The target is a core-binding (CB) domain-containing protein from an Actinomycetota bacterium.

Target sequence: MASDSSIEIFLSHLSVERGMSKNTLQSYRRDLHSFQEFLSLRNRSISSAETADVEAFISSLKDGELKPSSIARTVVAIRILHVK

Starting binder sequence: MSLLQLEIKALKESAGSEEDLIKKLIASALGYDPDGEEESEALYEELKGKTYEGKTAEEIAEAMEEAESDEEAEEALEALLELADQ

All structures and outcomes here are predictions, with no experimental affinity measurements behind them.

Trial 1 makes E7P+E39A and ranks far lower than the parent (the best design so far, here the starting minibinder). In the parent, E7 in helix 1 lies against target V76 and forms a salt bridge with target R79, while E39 in helix 3 hydrogen-bonds to target S21 and T24. The variant cannot be placed reliably on the target. Proline probably disturbs the helix as well as removing the charge, but the effects of the two replacements cannot be separated.

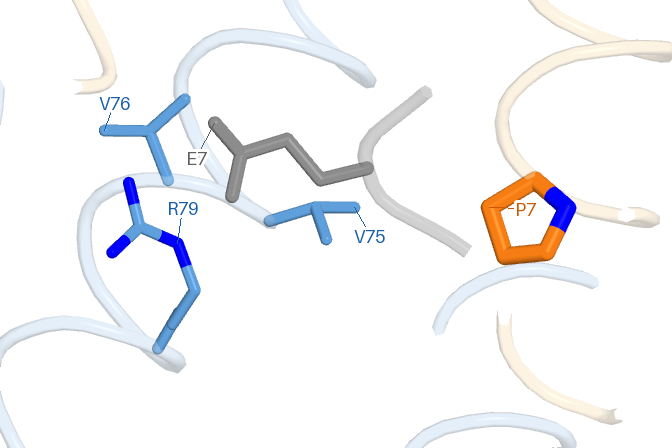
E7P, laid onto the parent's pose, with the old side chain in gray, the new one in orange and target V75, V76 and R79 in blue. Here and below, any dashes link polar atoms that lie close in one sampled model; the text goes by what most predictions agree on, which may be fewer bonds.

Trial 2, S14A, comes out ahead in the prediction. This helix 1 position sits against target P68 and S69 as either serine or alanine. The serine makes no hydrogen bond to the target, so a small nonpolar side chain that also favors a helix may suit the spot better. S14A is carried forward.

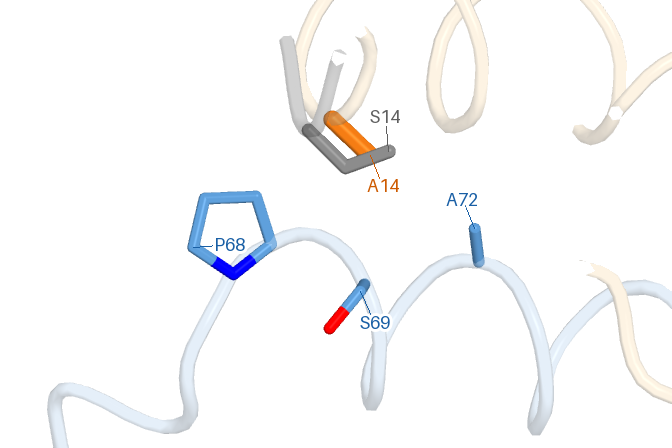
S14A beside target P68, S69 and A72.

With L81M in trial 3, the ranking is essentially unchanged. The leucine, in helix 5, only grazes target R18, and methionine makes no lasting contact, which suggests that the position contributes little to the interface. The parent keeps L81.

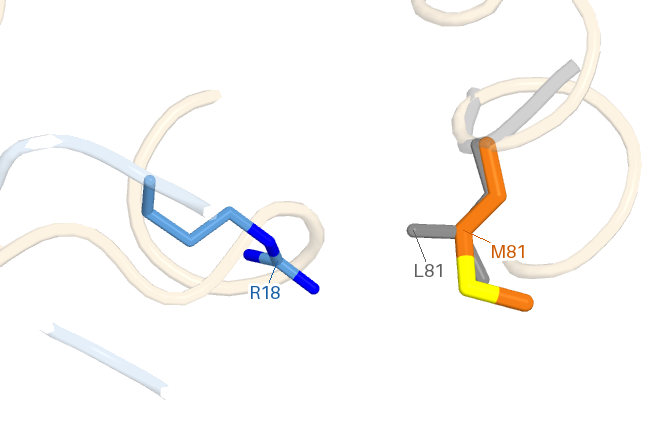
L81M with target R18.

Trial 4 combines A14Q+E39V, and the modelled interface deteriorates sharply. The parent's A14 rests on target P68 and S69, and its E39 hydrogen-bonds to target S21 and T24, whereas the variant has no dependable binding position. Glutamine may be too large for the site, and valine cannot make glutamate's side-chain hydrogen bonds. Either could be responsible, and neither is kept.

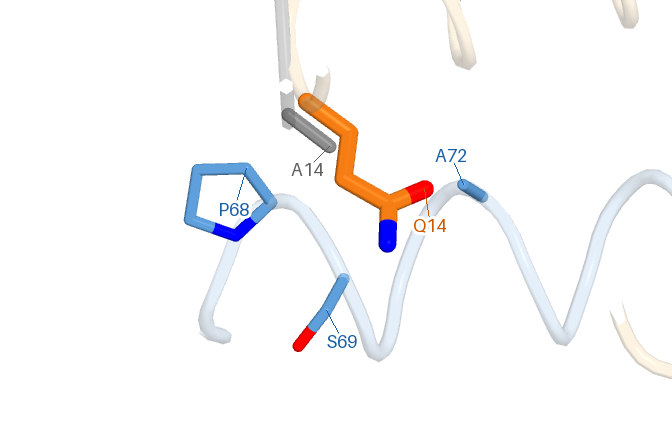
A14Q with target P68, S69 and A72.

In trial 5, D33P makes the modelled interaction much stronger. The aspartate, in the loop after helix 2, touches target R73 and has a backbone hydrogen bond to target Y28. Proline instead nestles against target T24, Y28 and R73. New contacts also form between binder E7 and target V75, binder P34 and target A72, and binder D35 and target R73. The gain comes despite lost hydrogen bonds from binder D35 to target S69 and from binder E39 to target S21 and T24. The ring plausibly supplies nonpolar surface and stiffens the loop in a shape that fits. D33P joins the parent.

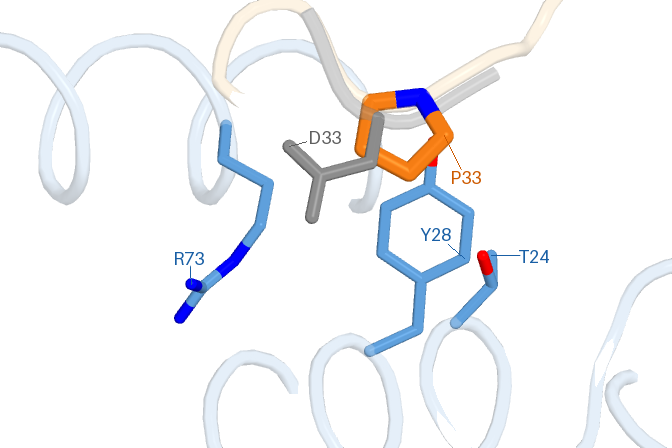
D33P among target T24, Y28 and R73.

Trial 6, G16P, ranks about level with the parent. Neither residue at this loop position makes steady contact with the target. Binder Y32 picks up a contact with target M20 to no evident benefit, and G16 stays.

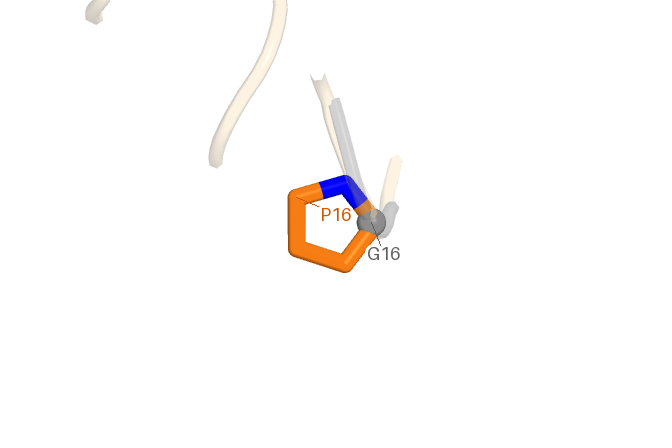
G16P, with no target residue close enough to draw.

The modelled interface improves with G36D+E53G in trial 7. Both are binder loop positions without steady target contact before or after. Elsewhere, binder Y32 meets target M20 and binder D35 meets target S69, but the Y32 contact also appears in trial 6 without helping. The contacts offer no clear explanation, and neither replacement can be credited alone. Both are carried forward.

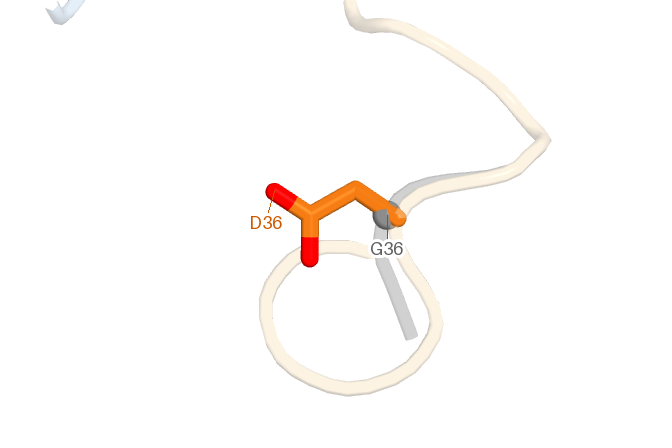
G36D, with no target residue near enough to show.

Trial 8, L3A, comes out behind in the prediction. The leucine, near the start of helix 1, lies against target V54, I78 and R79, while alanine only brushes target T51 and V75. A methyl group seems too short to cover this largely hydrophobic patch, and L3 is retained.

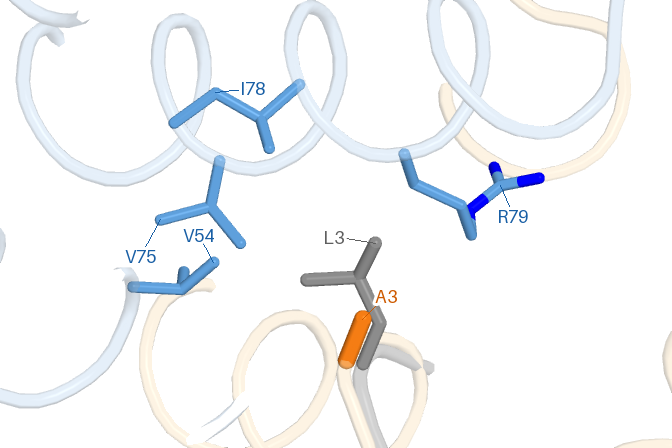
L3A facing target V54, V75, I78 and R79.

P34L, in trial 9, ranks far lower. The loop proline fits against target A72, R73 and V76, of which leucine keeps only A72. Binder E7, Y32 and P33 also lose their respective contacts with target V75, M20 and Y28. Because leucine is nonpolar too, these wider losses suggest that proline's compact shape and constrained backbone are what count. The parent is unchanged.

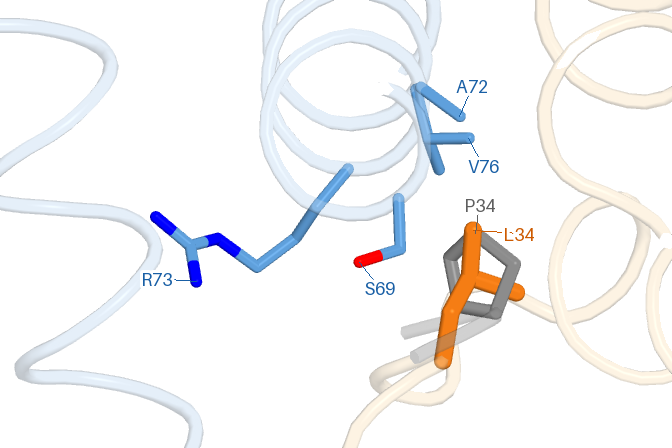
P34L with target S69, A72, R73 and V76.

Trial 10 introduces L3N, and the modelled interaction gets weaker. Asparagine touches and hydrogen-bonds to target T51 but gives up leucine's contacts with target V54, I78 and R79. The new polar bond apparently does not make up for leaving the hydrophobic patch, so leucine remains.

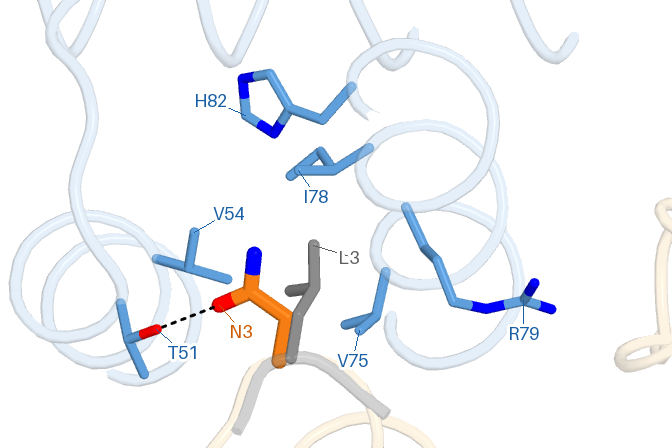
L3N with target T51, V54, V75, I78, R79 and H82.

Trial 11 restores the starting residue with P33D and comes out far behind in the prediction. Aspartate still touches target T24 and R73, but exchanges the ring's packing against target Y28 for a backbone hydrogen bond. Binder Y32, D35 and E39 gain hydrogen bonds too, while binder L3, E7 and P34 lose contact with target I78, V75 and A72, respectively. As in trial 5, close packing appears to be worth more than these hydrogen bonds. P33 stays.

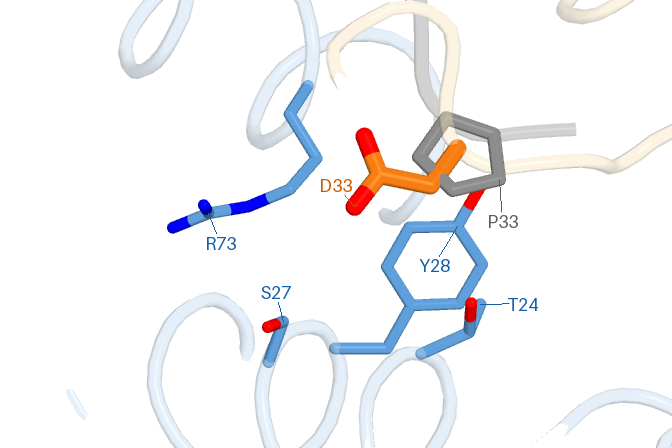
P33D beside target T24, S27, Y28 and R73.

With L6N in trial 12, the modelled interface deteriorates badly. The helix 1 leucine lies across target T51, V54 and E55. Asparagine instead hydrogen-bonds to target E55 and touches target I58, and binder K9 ends up near the like-charged target K62. Lost nonpolar coverage is the likely cost, perhaps with some charge repulsion added. The replacement is dropped.

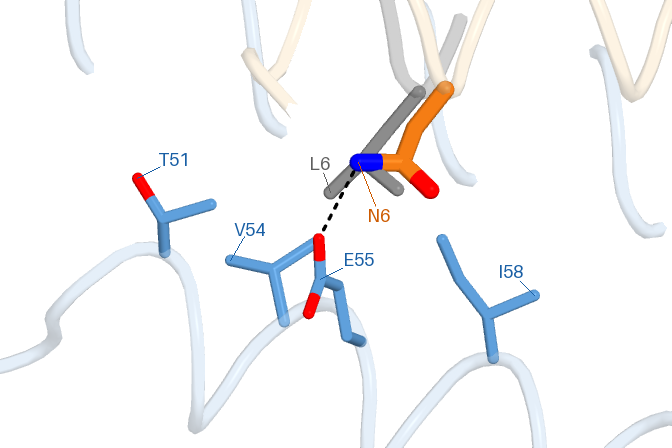
L6N with target T51, V54, E55 and I58.

Trial 13, S40A, makes no appreciable difference to the ranking. This helix 3 position has no steady target contact with either side chain, unlike position 14, where the same substitution helps. The parent keeps S40.

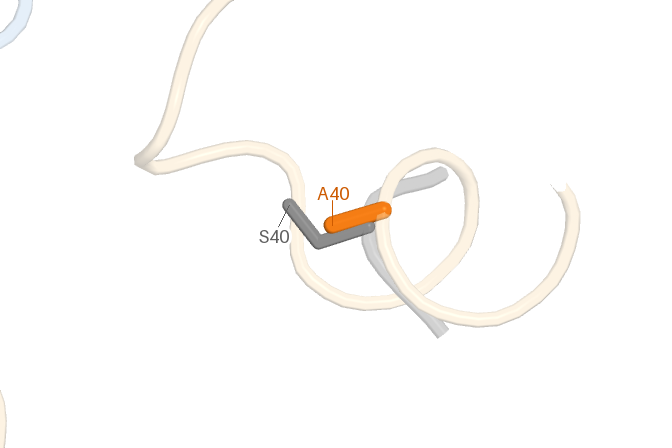
S40A, with no target residue within drawing range.

In trial 14, L3F comes out about even in the prediction. Phenylalanine preserves leucine's contacts with target V54, I78 and R79 and extends to target E50, T51 and H82. Taken with L3A and L3N, this suggests that covering the hydrophobic patch matters, while reaching beyond it adds little. L3F is not adopted.

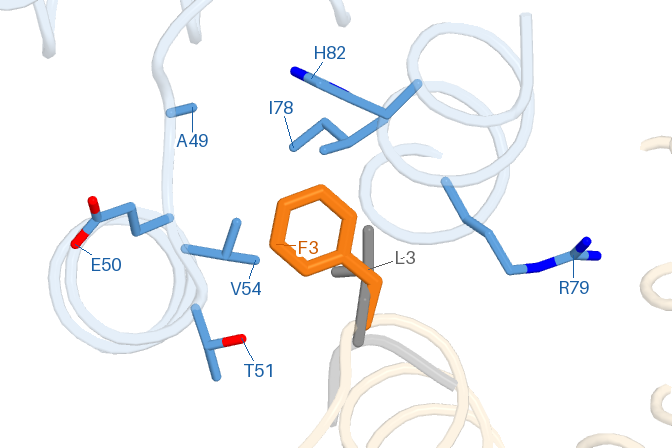
L3F with target E50, T51, V54, I78, R79 and H82.

Trial 15 makes L6D, and the modelled interaction gets much weaker. Aspartate loses leucine's contacts with target T51, V54 and E55 and only skims target I58 and K62. The salt bridge between binder E13 and target K62 disappears as well. A negative charge near target E55 is probably unfavorable, but neutral asparagine also fares badly, so the missing hydrophobic side chain is the likelier common cause. L6 is retained.

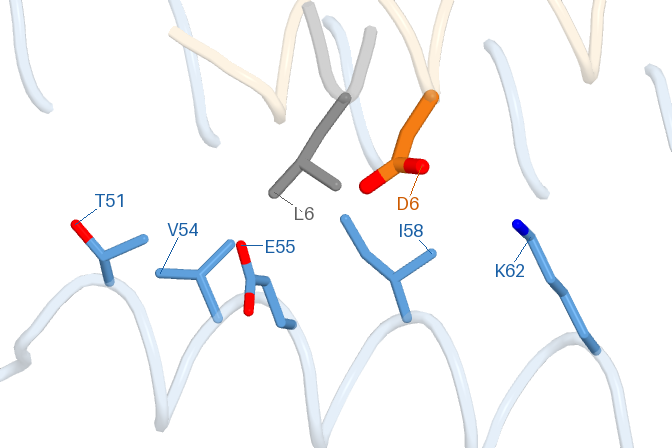
L6D with target T51, V54, E55, I58 and K62.

Trial 16, P34Y, ranks far lower than the parent. Tyrosine hydrogen-bonds to the backbone of target S69 and R73 and still leans on R73, but lacks proline's contacts with target A72 and V76. Binder P33 comes away from target Y28 and R73, and binder E7 from target V75, although binder E39 gains hydrogen bonds to target S21 and T24. As with leucine, a larger residue without proline's backbone constraint seems to unseat the loop. P34 stays.

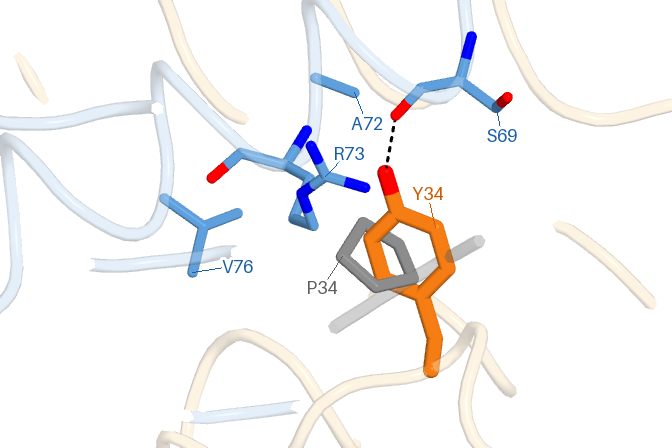
P34Y beside target S69, A72, R73 and V76.

The best design overall comes from trial 7, carries S14A+D33P+G36D+E53G, and ranks far higher than the start, with a confidently predicted interface.

Final binder sequence: MSLLQLEIKALKEAAGSEEDLIKKLIASALGYPPDDEEESEALYEELKGKTYGGKTAEEIAEAMEEAESDEEAEEALEALLELADQ

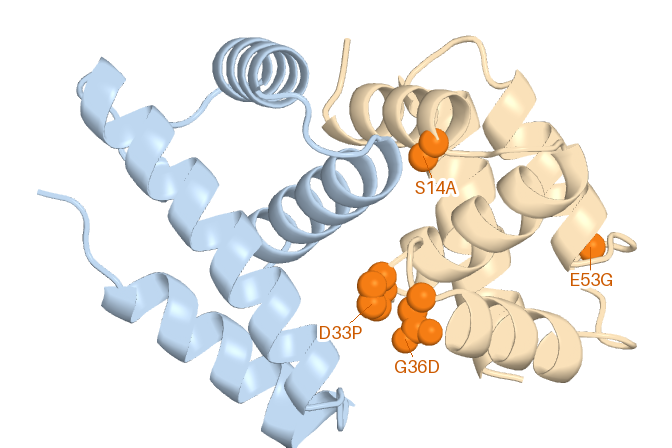
The whole final complex, with the target in pale blue, the binder in pale orange and the side chains that differ from the start as orange spheres.

Against this target, the predictions favor an interface carried by binder helix 1 and the loop after helix 2. On the helix, position 3 calls for a sizeable hydrophobic side chain, leucine or phenylalanine, over target V54, I78 and R79. Position 6 does best with leucine against target T51, V54 and E55, and position 14 prefers alanine to serine beside target P68 and S69. Binder E7 and E13 form modelled salt bridges with target R79 and K62, though neither glutamate is tested alone.

In the loop, the predictions strongly favor proline at both 33 and 34, the first against target T24, Y28 and R73 and the second against target A72, R73 and V76. G36D+E53G helps as a pair for unclear reasons, while the replacements at binder positions 16, 40 and 81 matter little. The predictions disfavor alanine or asparagine at binder position 3, asparagine or aspartate at 6, aspartate at 33 and bulky residues at 34, along with the pairs E7P+E39A and A14Q+E39V. Throughout, variants that gain hydrogen bonds at the expense of close nonpolar packing come out behind.